Mutating a minibinder against a Sphingomonas phage-related protein

Our target is a phage-related protein from Sphingomonas, possibly a single domain of it: MAQFPTQPVLSRGESPSLFDRVLEDNTVKSDTEGGYEFRRPRFTRARRITFTTGFIALPHADYQTIMAFEAAHTRSLPFTYFDYLHGTFHQVRFDEVKTKYVGVGRNRMWDITIKMTEV

Our starting design is an 85-residue minibinder: SPSEEAKNLNEKDVEELLRELIKLFKENGGDPKEIEKLEELVNKGDYDKAIDQAVEIFRKMYLAGKPITDEMMRTLAVLQFWKNQ

Structure prediction before any mutation:
């Protein structure tokens, strides 16, 4: 299983200002007589985490590295991601990769936003 | 996958993986004092605490922009899954 690209393969790390995590809602609403709402766990497995991360003004060479990694995995193949704020390893797949060209003059640079969900 | 690999490990395997990580940390600029603590935990057979120490060494290297290898990440992921099962 491949690992999400880090330094030194990239010239720099993820941008912490873009980091976010969202826990899966695993509850199920149940109808009751009189319209009361009742919630219970939908399933017994651990809740999946969806991570958002990315890069601001990433040099073009590093952008090419990220895009090659995405092309090799698509939304199909899982890879290992390290949540560097919590010190935890996760098996994830890409949900979404958004890119925006932000280069100035001859400096080709990209903003990248990545969403990935635990498998 | 790391989680599936973890299911097949015994404590001898865990020790071997931790000693390989010690070598990799020394080679890639890990903090010598923190590596010494990791060695002590491995020598005592306290593998759960050793895994926690190894992850913290790795996390600090990651944040400092030190050389991170695919082998470090794969090995740590396997060890952390082993500890948590």
């Amino acid at each position: 299983m491949a690992q999400f690209p880090t330094q030194p393969v990239l010239s720099r790390g993820e941008s912490p200002s873009l980091f976010d995590r969202v826990l899966e809602d695993n509850t199920v609403k149940s109808d009751t007589e009189g319209g009361y709402e009742f919630r219970r766990p939908r399933f017994t497995r651990a809740r999946r985490i969806t991570f958002t991360t990315g890069f601001i003004a990433l040099p073009h060479a590093d952008y090419q590295t990220i895009m090659a990694f995405e092309a090799a995995h698509t939304r199909s193949l899982p890879f290992t991601y390290f949540d560097y704020l919590h010190g935890t390893f996760h098996q994830v797949r890409f949900d979404e990769v958004k890119t925006k060209y932000v280069g100035v003059g001859r400096n080709r640079m990209w903003d990248i936003t990545i969403k990935m969900t635990e498998v | 996958s790391p989680s599936e690999e973890a299911k097949n490990l015994n404590e001898k395997d865990v020790e071997e993986l931790l000693r390989e990580l010690i070598k990799l940390f020394k080679e890639n600029g890990g903090d010598p004092k923190e590596i010494e603590k990791l060695e002590e935990l491995v020598n005592k057979g306290d593998y759960d605490k050793a895994i926690d120490q190894a992850v913290e060494i790795f996390r600090k290297m990651y944040l400092a922009g030190k050389p991170i290898t695919d082998e470090m990440m794969r090995t740590l992921a396997v060890l952390q899954f082993w500890k948590n099962q």

Every structure here, and every verdict on whether a change helps, hurts or preserves binding, is computed rather than measured.

1. Our first candidate carries V55F. Should this mutation be made, recognition of the target is predicted to deteriorate sharply. In the starting design, which is the current lead, V55 on helix 4 rests against the target's F82 and G87. With phenylalanine there, the binder finds no reliable placement on the target. A plausible reading is that valine fills a shallow space that cannot take a ring, so we keep the valine.

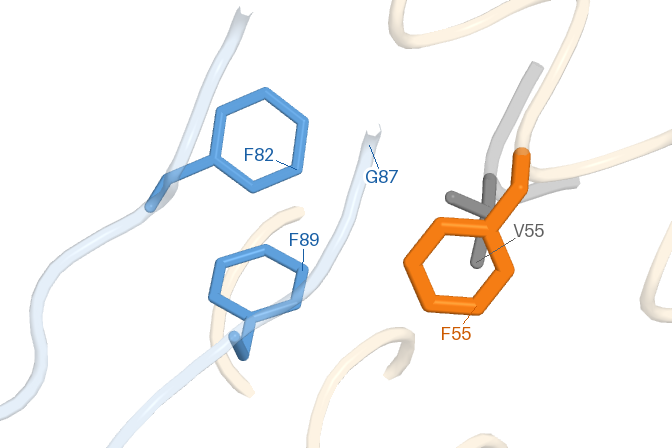
V55F beside the target's F82, G87 and F89, with the old side chain in gray, the new one in orange and target residues in blue. Here and below, any dashes link polar atoms that lie close in one sampled model; the text follows the consensus of the predictions, so the two can differ.

2. Predicted affinity after D70N stands above that of the current lead. This residue on helix 5 lies against the target's Q3 both before and after, so the contacts do not explain the gain. Asparagine keeps roughly the shape of aspartate while dropping the negative charge, and perhaps a neutral amide is easier to shield from water beside a glutamine. We carry D70N forward.

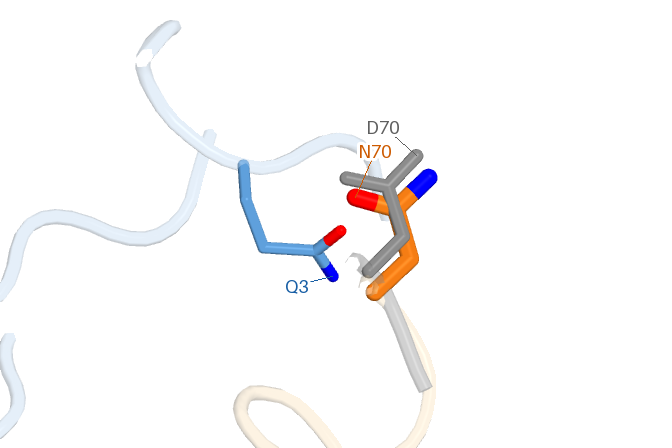
D70N shown with the target's Q3.

3. With F58Y, the binder is predicted to hold the target less tightly. F58, on helix 4, nestles against the target's F82 and F89, two aromatic residues on strands. Tyrosine keeps both partners, and the binder's M73 even picks up the target's T80. The likely trouble is the added hydroxyl, a polar group that makes no hydrogen bond to the target in this greasy spot. F58 stays.

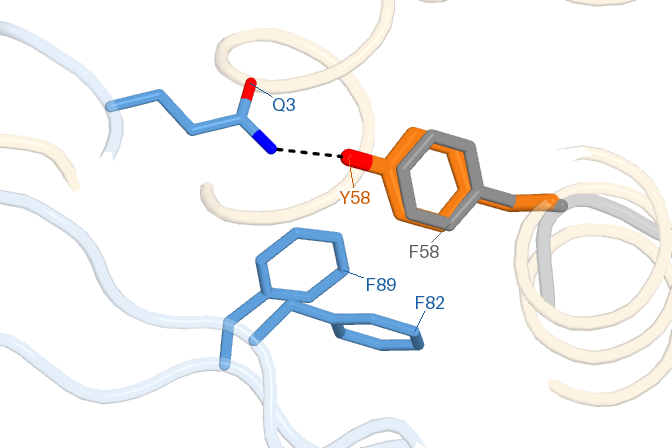
F58Y with the target's Q3, F82 and F89.

4. In the presence of M73F, modelled binding appears enhanced. The methionine on helix 5 touches the target's Q3 and F89. Phenylalanine keeps those and extends to T6, T80, Y81 and F82, bridging the target's N-terminal loop and its strands. Around it, the binder's I68 forms a backbone-to-backbone hydrogen bond with the target's Q7, N70 gains a backbone hydrogen bond to Q3, and S1 meets the target's M1. We can infer that a broad, rigid ring fills a hollow that methionine only partly occupies. This candidate becomes the current lead.

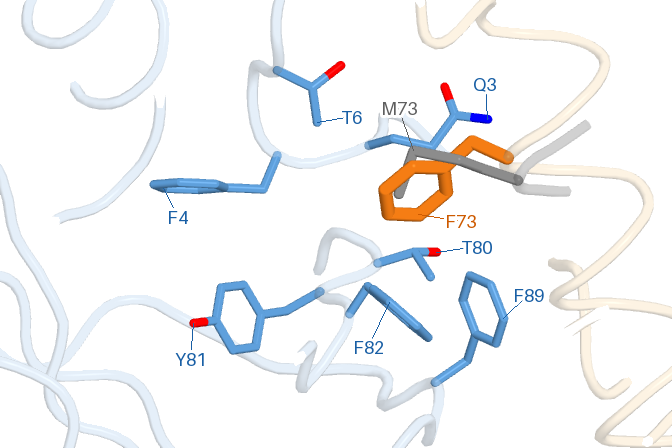
M73F among the target's Q3, F4, T6, T80, Y81, F82 and F89.

5. The binder with L63A is a weaker predicted hit than the current lead. L63, on helix 4, leans on Y84 in a target loop, whereas alanine makes no lasting contact. The hydrogen bond from the binder's I68 to the target's Q7 also goes, as does the contact of F73 with the target's T6. Leucine's reach to that tyrosine seems to steady this side of the interface, and we retain it.

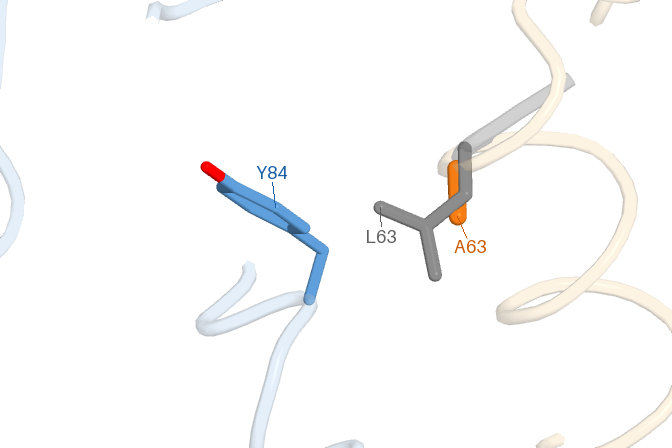
L63A next to the target's Y84.

6. F58M, when placed in the current lead, shifts predicted binding very unfavorably. Methionine still reaches the target's F82 but lets go of F89. The binder's V55 and Y62 both lose F82, and I68 loses its hydrogen bond to the target's Q7. New contacts from the binder's R59 and P67, to the target's G87 and P8 respectively, do not make up for this. A flexible chain is apparently a poor substitute for a flat ring spanning both target phenylalanines, so the mutation is dropped.

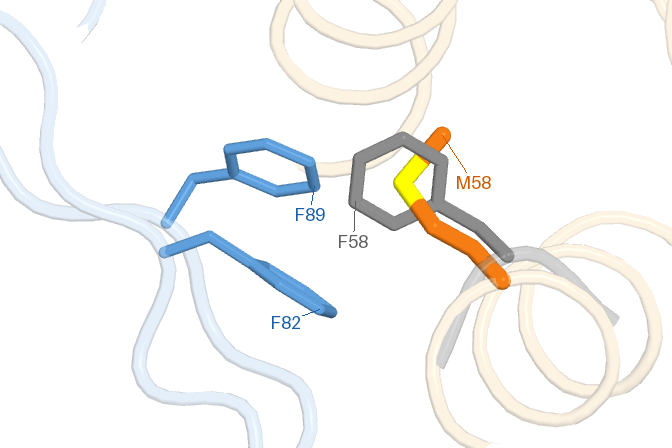
F58M with the target's F82 and F89.

7. Should G65F be made, we expect recognition of the target to improve. G65, in the loop between helices 4 and 5, only grazes the target's Q7. Phenylalanine lies against Q7, S11 and R12, taking in a further stretch of the target's N-terminal loop. The binder's Y62 and K66 now make backbone hydrogen bonds to Q7 as I68 gives up its own, and V55 gains the target's F89 while Y62 loses F82. Polar side chains such as glutamine and arginine have methylene groups on which a ring can rest, which probably helps here. G65F joins D70N and M73F in the current lead.

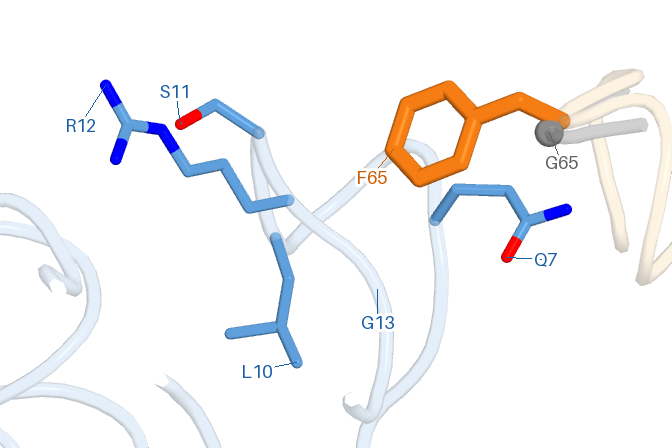
G65F alongside the target's Q7, L10, S11, R12 and G13.

8. Computed affinity after F73L falls below that of the current lead. Leucine holds on to the target's Q3 alone, abandoning T6, T80, Y81, F82 and F89. The binder's Y62 regains the target's F82, but V55 loses F89 and the binder's N-terminus loosens its grip on M1 and Q91. Taken with the earlier methionine, this suggests that being hydrophobic is not enough at position 73, and that the breadth of a ring matters. We keep F73.

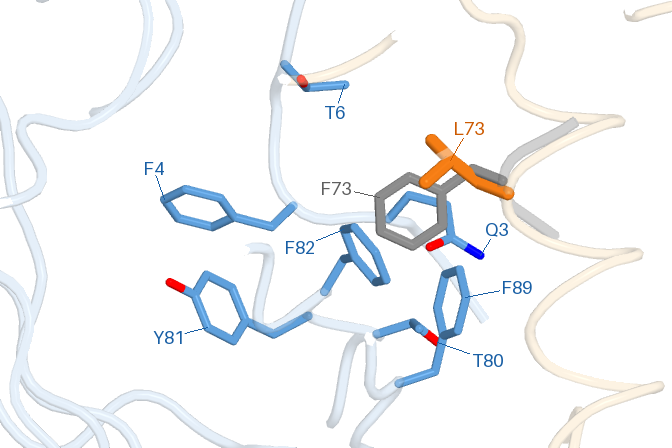
F73L among the target's Q3, F4, T6, T80, Y81, F82 and F89.

9. With L76Q, the binder appears in the model to bind far less tightly. L76, on helix 5, sits against the target's F89, and so does the glutamine. Elsewhere the contacts shift: the binder's S3 loses its hydrogen bonds to the target's Q91 and V55 loses F82, while Y62 gains F82 and a hydrogen bond to T6, and R59 gains G87. A long polar side chain may sit awkwardly beside F89, though the contacts alone do not account for so large a drop. The leucine remains.

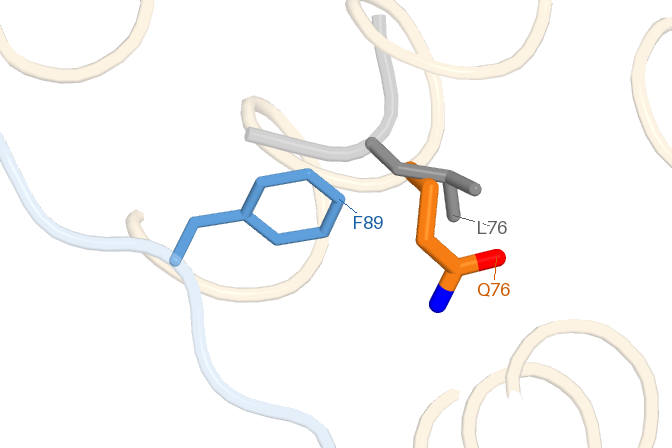
L76Q beside the target's F89.

10. In the presence of F58M, now tried in a lead that includes G65F, predicted binding appears diminished. The loss is clear, if less severe than before. Again methionine keeps the target's F82 and misses F89. The binder's V55 loses both of those rings and S3 loses its backbone hydrogen bond to the target's Q91, although Y62 gains a hydrogen bond to T6. Seeing V55 suffer in both backgrounds suggests that F58 also helps seat its neighbor, and the phenylalanine stays.

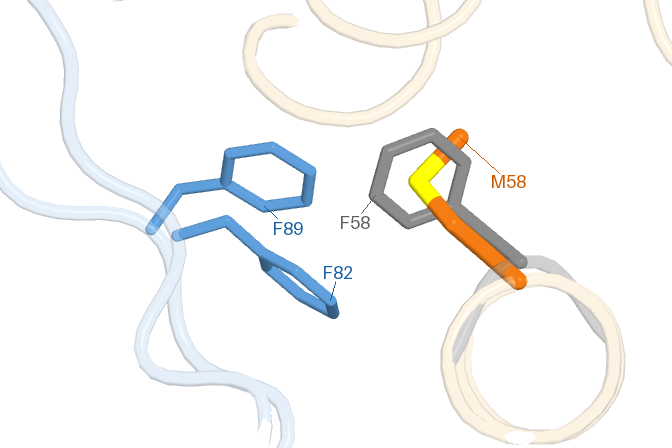
F58M shown against the target's F82 and F89.

11. The binder with F73Y is predicted to be a comparable hit to the current lead. Tyrosine preserves all of the phenylalanine's contacts and adds a hydrogen bond to the backbone of the target's F82. That bond may just repay the cost of taking a hydroxyl out of water. Compare position 58, where the same substitution finds no such partner on the target. With no clear gain, we stay with F73.

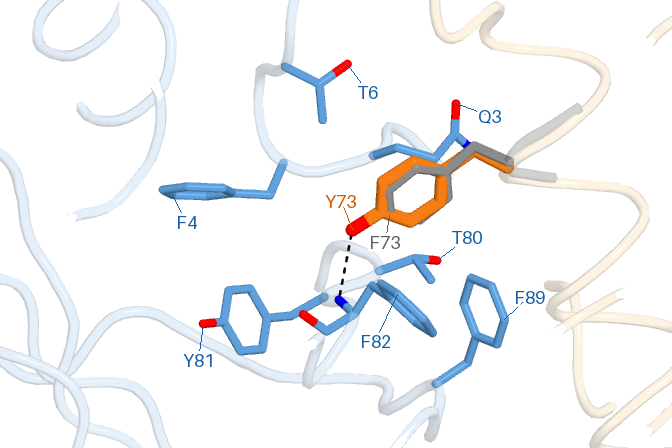
F73Y among the target's Q3, F4, T6, T80, Y81, F82 and F89.

12. A77V, introduced into the current lead, moves predicted binding steeply downward. A77, on helix 5, presses against the target's F89, and valine does too. However, the binder's S1 and P2 come away from the target's M1, and S3 loses its backbone hydrogen bond to Q91. Fresh contacts from the binder's R59, Y62 and I68 do not compensate. Valine branches right next to the backbone and is less comfortable in a helix, so it may disturb a close fit. We keep the alanine.

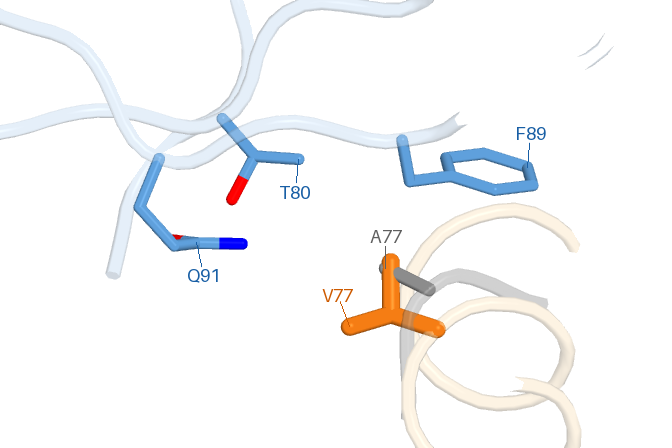
A77V with the target's T80, F89 and Q91.

13. Should L76S be made, recognition of the target is expected to continue essentially unaltered. Serine still touches the target's F89. The binder's I68 recovers its backbone hydrogen bond with the target's Q7, while the binder's Q80 slips off T88. So leucine's bulk seems dispensable, and polarity alone cannot explain the glutamine result. Perhaps a short polar group is accommodated where a long one is not. The current lead keeps L76.

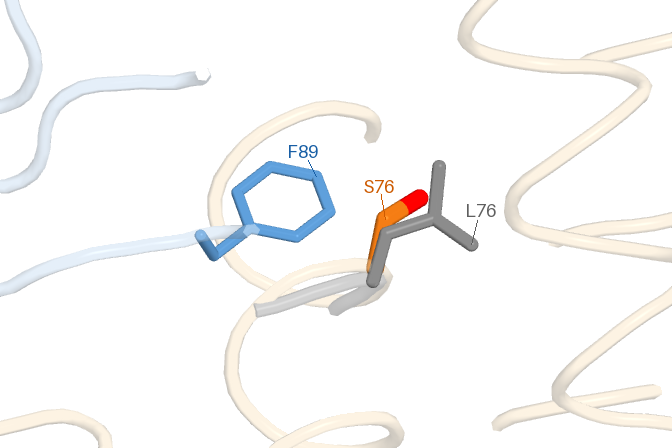
L76S beside the target's F89.

14. Modelled affinity after I68Y stands below that of the current lead. I68, in the same loop as F65, lies against the target's Q7. Tyrosine keeps that contact and adds a hydrogen bond to the target's T6, and the binder's R59, Y62 and F65 each gain an interaction. Yet the binder's F73 loses the target's T6 and Y81. One interpretation is that the tyrosine competes for T6 and unsettles a more valuable anchor. I68 is retained.

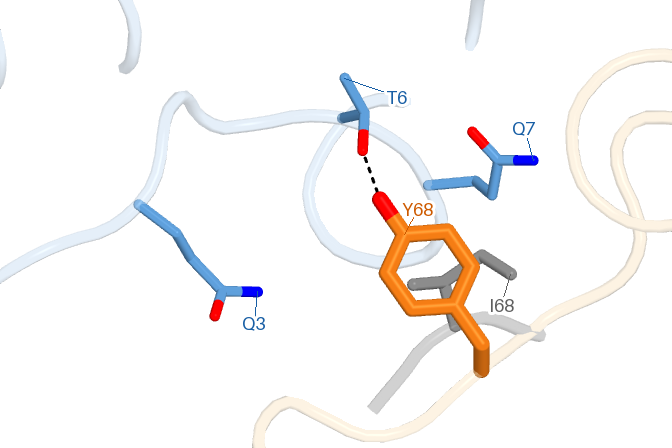
I68Y near the target's Q3, T6 and Q7.

15. With F58N, the binder is predicted to bind much more weakly. Where phenylalanine spans the target's F82 and F89, asparagine offers only a short polar amide, and no trustworthy bound arrangement emerges. Together with tyrosine and methionine, this points to a site that prefers a side chain both aromatic and wholly nonpolar. We leave F58 in place.

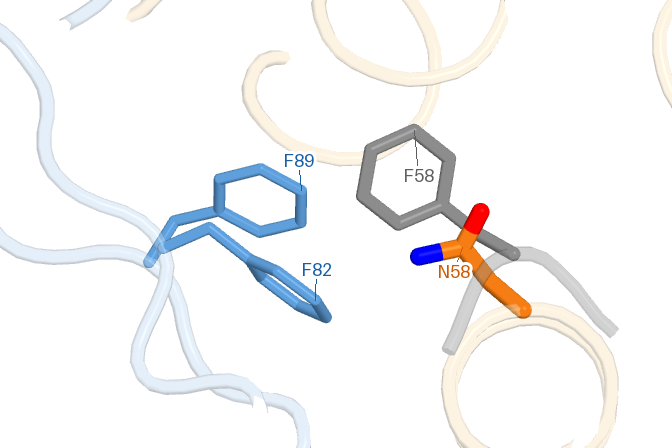
F58N with the target's F82 and F89.

16. In the presence of A77Y, computed binding appears reduced. Tyrosine reaches beyond alanine's partner, the target's F89, to T80 and Q91. Meanwhile the binder's S3 loses its hydrogen bonds to Q91, and S1 leaves the target's M1. Valine and tyrosine thus both disturb the binder's N-terminus, which suggests that position 77 is best kept small. Size is not the whole story, since the larger tyrosine costs less than valine. A77 stays.

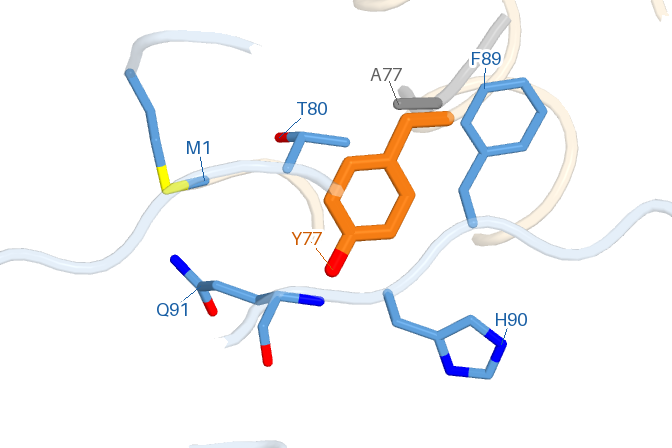
A77Y with the target's M1, T80, F89, H90 and Q91.

The best design overall is candidate 7, which combines D70N, M73F and G65F. It is predicted to bind far better than the starting design, with a confidently modelled interface. Its sequence is: SPSEEAKNLNEKDVEELLRELIKLFKENGGDPKEIEKLEELVNKGDYDKAIDQAVEIFRKMYLAFKPITNEMFRTLAVLQFWKNQ

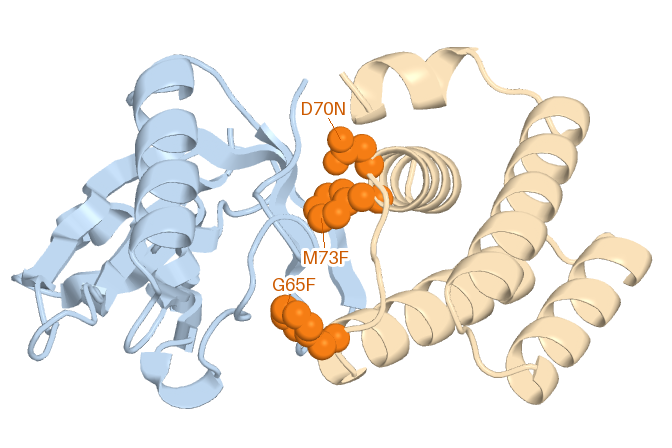
The whole final complex, with the target in pale blue, the binder in pale orange and the side chains that differ from the start as orange spheres.

So what does this target want from a binder? The predictions favor nonpolar cover for its F82 and F89: a compact valine at binder position 55, phenylalanine at 58, and phenylalanine or tyrosine at 73, where the ring also reaches the target's N-terminal loop. They favor phenylalanine over glycine at 65, against the target's Q7, S11 and R12, and leucine over alanine at 63, against Y84. Position 77 does best with alanine, 76 accepts leucine or serine, and 70 prefers asparagine to aspartate, although N70 is not among the final interface contacts. Around this core, the model has hydrogen bonds from the binder's Y62 and K66 to the target's Q7, from Y62 to E14, from S3 to Q91, from R74 to the backbone of M1, and from Q80 to the backbone of G87 and F89.

The predictions argue against added bulk at binder positions 55, 68 and 77, against giving up the ring at 58 or 73, against a hydroxyl on the ring at 58, and against glutamine at 76. Above all, they favor new contacts that leave the existing anchors seated.